The target was YtzH-like protein, a small, largely helical protein. Its modelled binding site combined exposed hydrophobic side chains with several acidic ones, and spread across two helices, the loop between them and the N-terminal tail.

Target sequence: MSLNHQDQVNLLQDILNNHLEDCCGSVSEYEQVERLIQSLLANQSVPQEMEPLLHDIYSYSQTGKNSSHLDQHINAHQDQLSQWVHVINTLS

The starting design, a helical minibinder of 90 residues: SRAIRRYRRIRREYTFLMTNLMLFGIKDPETVRIAIELTVTMRAALKLPIGPEKEKLLDKAVKLLKKLKKKLRKNPEIANEIDKYEKAQQ

All structures and effects here came from computing and comparing interfaces, and none was measured.

At the start, the binder's first helix made most of the contacts. Its T15, M18, T19, M22 and L23 covered a patch that included target L3, L11, I15 and L36, while its R8, R11 and R12 formed salt bridges among target E21, D22 and E29. From the second helix, binder I36 lay against target M1, and binder R43 paired with target D14. Each variant made one substitution in the working design, meaning the best design up to that point.

T39F replaced a threonine in the binder's second helix that had no steady contact with the target. The variant was predicted to bind far worse than the starting design. The phenylalanine only grazed target D7 and N10, and binder R12 stopped packing against target E29. A bulky hydrophobic ring may have been a poor match for these polar neighbours.

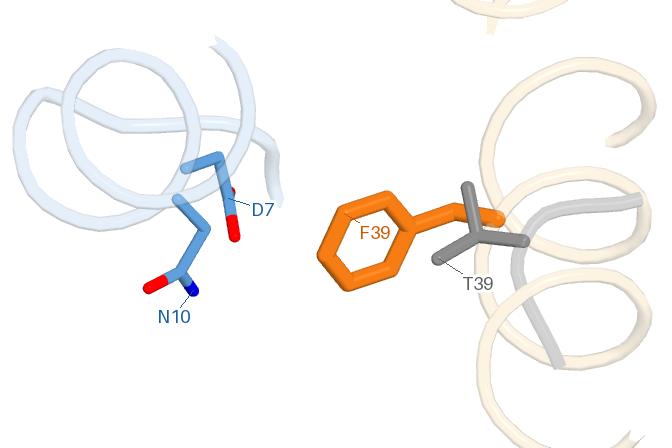
Binder substitution T39F beside target D7 and N10, with the old side chain in gray, the new one in orange and target residues in blue. Dashes in these pictures mark polar contacts in a single prediction; the discussion ignores those that don't recur across predictions.

L46F changed a leucine further along the same helix, also without a steady target contact. The predicted interface was better than that of the working design, and L46F was carried forward. The ring packed against target D14, and binder Y14 gained a hydrogen bond to the same aspartate, although binder R11 and R12 each lost a salt bridge. The larger side chain probably reached surface that leucine had left uncovered.

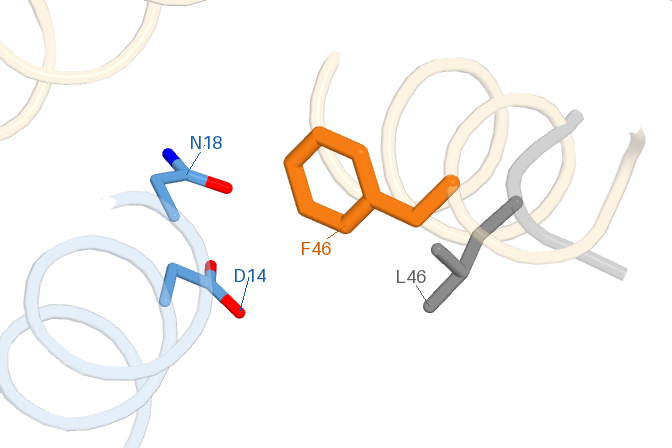
Binder substitution L46F with target D14 and N18.

L23P altered a first-helix leucine that rested against target R35. Swapped into the working design, the change was predicted to impair binding severely. Proline still touched target R35, but the binder shifted on the target, and binder R11 lost its salt bridge to target D22. Proline lacks the backbone hydrogen needed for helical hydrogen bonding, so a distorted helix was a plausible cause.

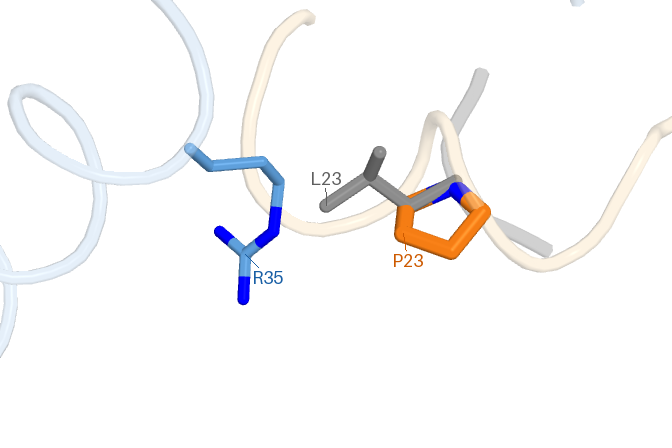
Binder substitution L23P near target R35, with the old binder laid onto the new pose.

V32W exchanged a second-helix valine that lightly brushed target M1, S2 and L3. This variant was computed to bind far worse. Tryptophan packed against all three residues, but binder Y14 lost its contacts with target L11 and D14, and binder R8 left target C24. Fitting a large ring against the target's tail may have cost more elsewhere than it added locally.

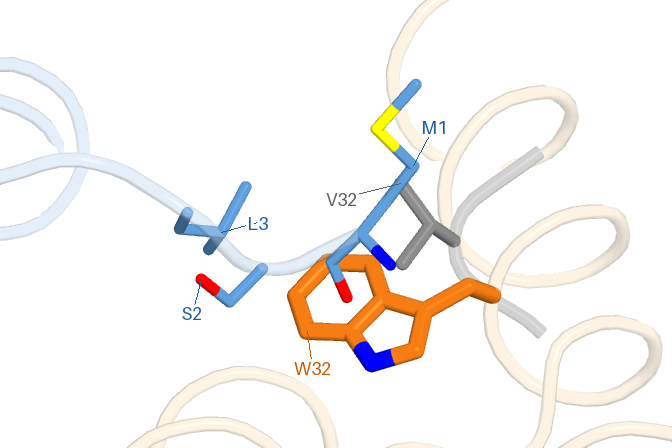
Binder substitution V32W with target M1, S2 and L3.

R43N replaced the second-helix arginine that formed a salt bridge with target D14. The modelled interface was far worse than that of the working design. Asparagine made no steady target contact, and the binder settled into a different position, with its R11 pairing with target D14 instead of D22. The short, neutral side chain apparently could not maintain an anchor that had helped position the binder.

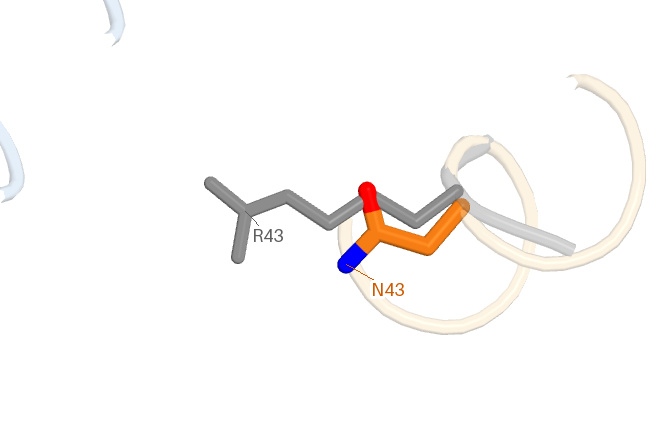
Binder substitution R43N, with the old binder superimposed on the new pose.

R11T changed a first-helix arginine that lay against target N18 and paired with target D22. In the working design, the change left predicted binding about the same, and it was not kept. Threonine preserved the contact with target N18 but not the salt bridge, while binder Y14 gained packing against target D14. The bridge seemed dispensable, perhaps because binder R8 also paired with target D22.

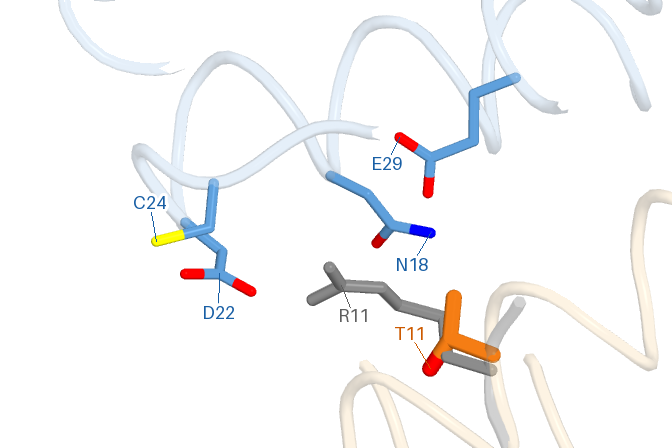
Binder substitution R11T with target N18, D22, C24 and E29.

L21W replaced a first-helix leucine that only just reached target L3. The variant was expected to bind worse. Tryptophan made fuller contact with target L3, but binder I36 lost its own contact with that residue. The ring may simply have displaced a side chain that fitted there better.

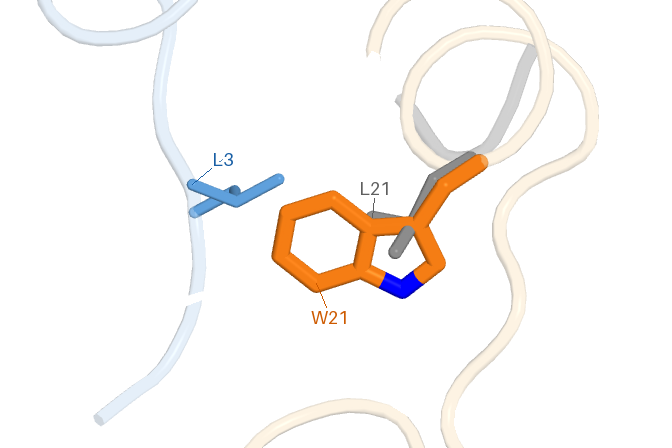
Binder substitution L21W beside target L3.

M22L changed the first-helix methionine nestled among target L3, D7, Q8 and L11. The computed interface improved on that of the working design, which from then on carried both L46F and M22L. Leucine kept the same partners, and binder V32 now packed against target L3. Being less flexible than methionine, leucine may have filled the same space with less loss of freedom on binding.

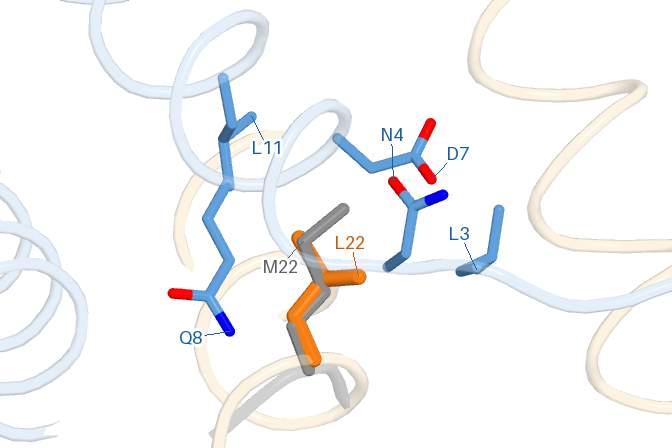
Binder substitution M22L among target L3, N4, D7, Q8 and L11.

R8P altered an arginine early in the first helix that paired with target D22 and touched target C24. Introduced into the working design, it weakened predicted binding. Proline scarcely reached target D22, which binder R12 picked up as a partner, and binder F46 moved from target D14 to E21. The lost charge, strain in the helix or both could have been responsible.

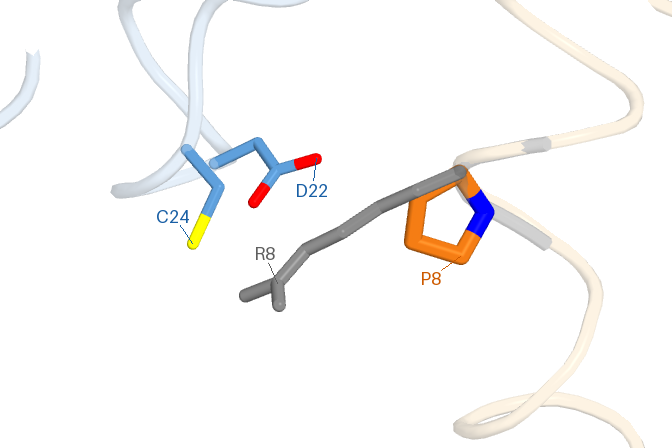
Binder substitution R8P with target D22 and C24.

R43Y put tyrosine in place of the binder arginine paired with target D14. The variant was predicted to bind far worse. Tyrosine formed a hydrogen bond to the aspartate, but binder Y14 came away from target L11, and the first-helix arginines rearranged their contacts. A neutral hydrogen bond from a rigid ring appeared to be a poor replacement for the charged pair.

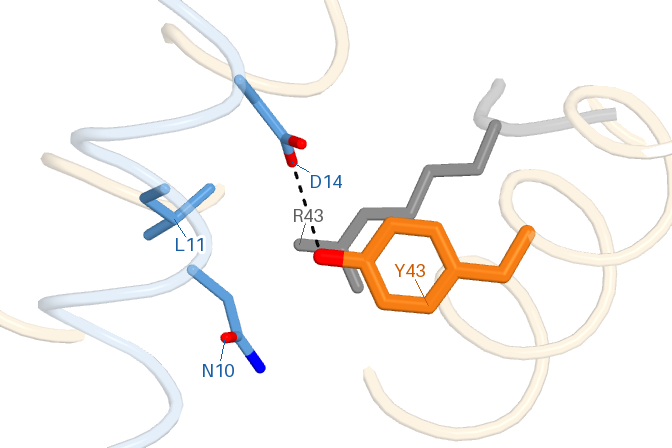
Binder substitution R43Y with target N10, L11 and D14.

R43K exchanged the same arginine, the partner of target D14, for lysine. The predicted interface was worse than that of the working design. Lysine kept the salt bridge, yet binder Y14 lost its contacts with target L11 and D14. The penalty was milder than for asparagine or tyrosine, suggesting that positive charge mattered and that arginine's longer reach and broader hydrogen-bonding head added something more.

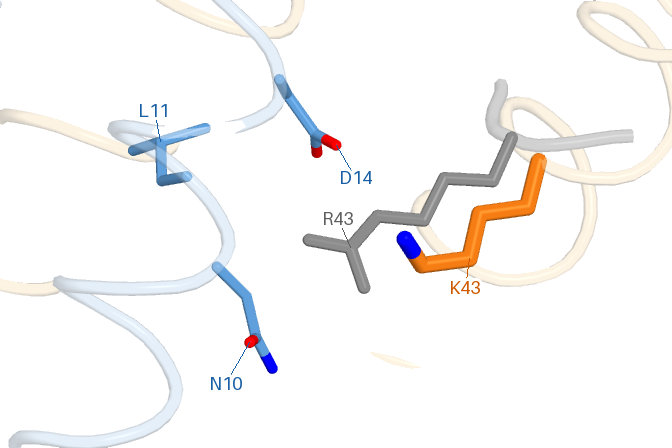
Binder substitution R43K with target N10, L11 and D14.

R12H replaced a first-helix arginine that hydrogen-bonded to the backbone of target C24 and G25, lay against target S26 and E29, and formed a salt bridge with that glutamate. Swapped into the working design, it made little difference to modelled binding and was not adopted. Histidine kept the packing but none of those polar interactions, and binder T15 and F16 lost hydrogen bonds to target Q32. The arginine's network was probably worth less than its extent suggested.

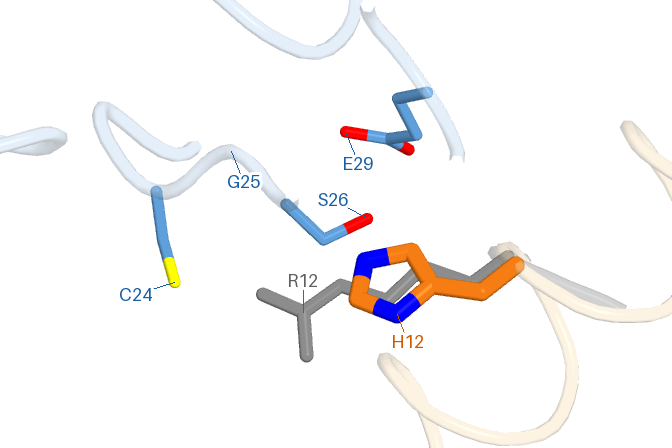
Binder substitution R12H with target C24, G25, S26 and E29.

R12K placed lysine at the same position, where arginine engaged the target's loop and E29. This variant was computed to bind about as well, so arginine stayed. Lysine retained the hydrogen bond to the backbone of target C24 and touched target E29 without a salt bridge. Exposed charge pairs often yield little because both partners must shed water, which may explain the tolerance.

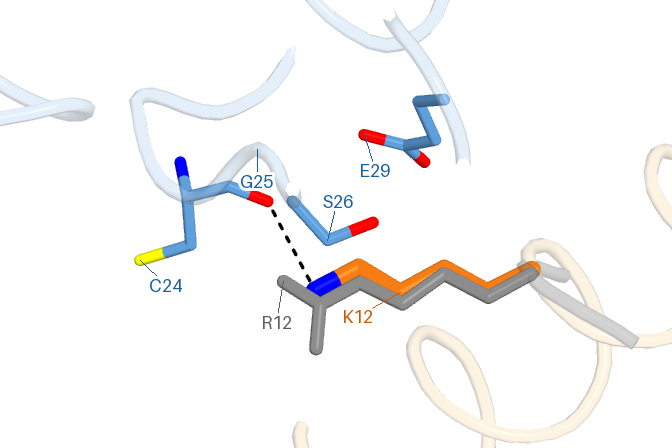
Binder substitution R12K with target C24, G25, S26 and E29.

F24R changed a first-helix phenylalanine in glancing contact with target R35. The modelled interface was roughly equal to that of the working design, and the substitution was set aside. The new arginine brought a like charge close to target R35, with no contact changes elsewhere. At this edge of the site, water and side-chain movement may have softened the repulsion.

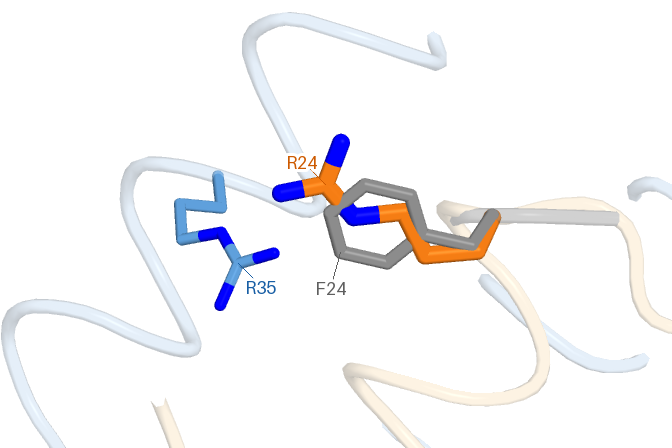
Binder substitution F24R beside target R35.

T19V replaced a first-helix threonine that sat against target Q32 and L36. Placed in the working design, it reduced predicted binding. Valine kept both contacts, but the backbone of binder F16 lost its hydrogen bond to target Q32, as did binder Y14 its bond to target D14. Valine has nearly the shape of threonine, so the hydroxyl may have suited the neighbouring glutamine better, though no hydrogen bond from it to the target was seen.

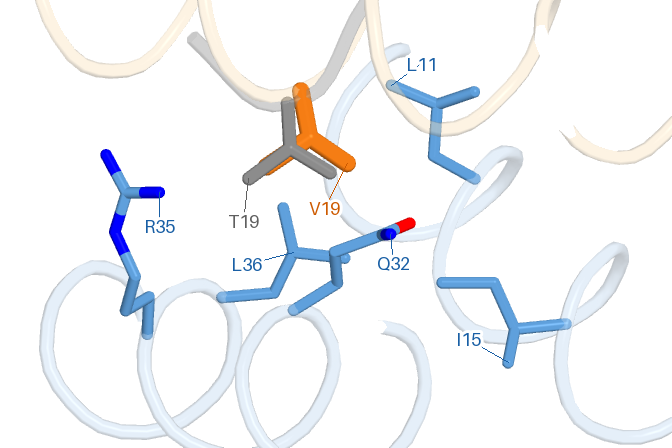
Binder substitution T19V with target L11, I15, Q32, R35 and L36.

L22I changed the binder leucine that contacted target L3, D7, Q8 and L11. The variant was expected to bind worse. Isoleucine held only target L3 and Q8, and binder V32 and I36 both lost their packing against target L3. Isoleucine branches next to the backbone, which probably kept it from filling a space that both methionine and leucine had spanned.

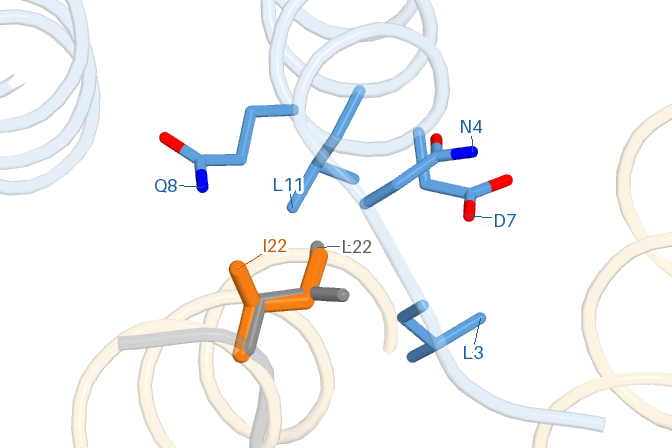
Binder substitution L22I among target L3, N4, D7, Q8 and L11.

R12A put alanine in place of the binder arginine that contacted target C24, G25, S26 and E29. The predicted interface was better than that of the working design, and R12A was kept. Alanine touched only target E29. Binder Y7 gained packing and a hydrogen bond with target D22, and binder R8 switched its salt bridge from target D22 to D71, although binder Y14 lost its bond to target D14. Since histidine and lysine had changed little, the gain plausibly came from a small side chain leaving its neighbours room to settle around the target's loop.

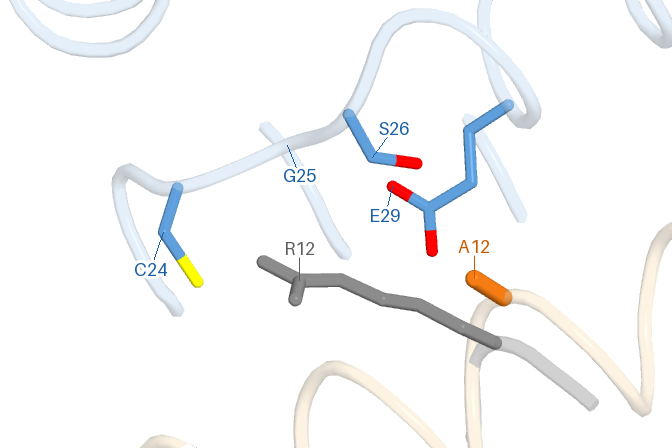
Binder substitution R12A with target C24, G25, S26 and E29.

The best design overall combined R12A, M22L and L46F. It was predicted to bind far better than the starting design, and its interface was modelled with confidence.

Final sequence: SRAIRRYRRIRAEYTFLMTNLLLFGIKDPETVRIAIELTVTMRAAFKLPIGPEKEKLLDKAVKLLKKLKKKLRKNPEIANEIDKYEKAQQ

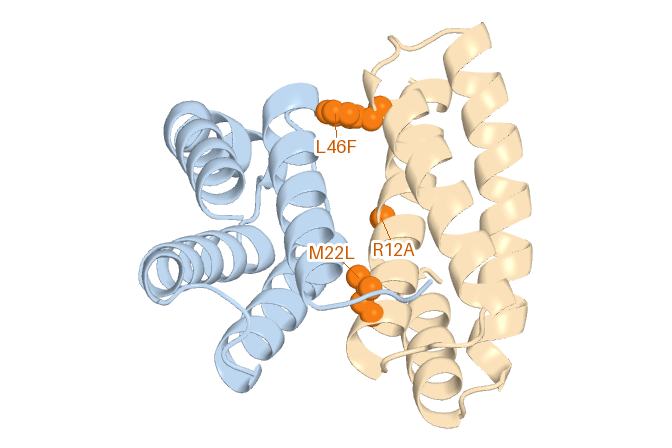
The whole final complex, with the target in pale blue, the binder in pale orange and the side chains changed by R12A, M22L and L46F as orange spheres.

Taken together, the predictions favored a binder that laid one helix across the target's hydrophobic patch and anchored a second at target D14. On the first helix, binder T15 and M18 covered target I15 and L11, though neither was varied. Leucine suited binder position 22 better than methionine or isoleucine, and threonine suited position 19 better than valine. On the second helix, arginine was clearly preferred at position 43, and phenylalanine was preferred to leucine at position 46, where it finally lay against target N17, N18, E21 and D22.

Near the target's acidic residues D22 and E29, the predictions favored a small side chain at binder position 12, with binder Y7, R8 and R11 supplying the surrounding polar contacts. Binder positions 11 and 24 each tolerated the one alternative tried. The models disfavored proline in the first helix, large aromatic rings at binder positions 21, 32 and 39, and every tested replacement for the arginine facing target D14, especially the uncharged ones.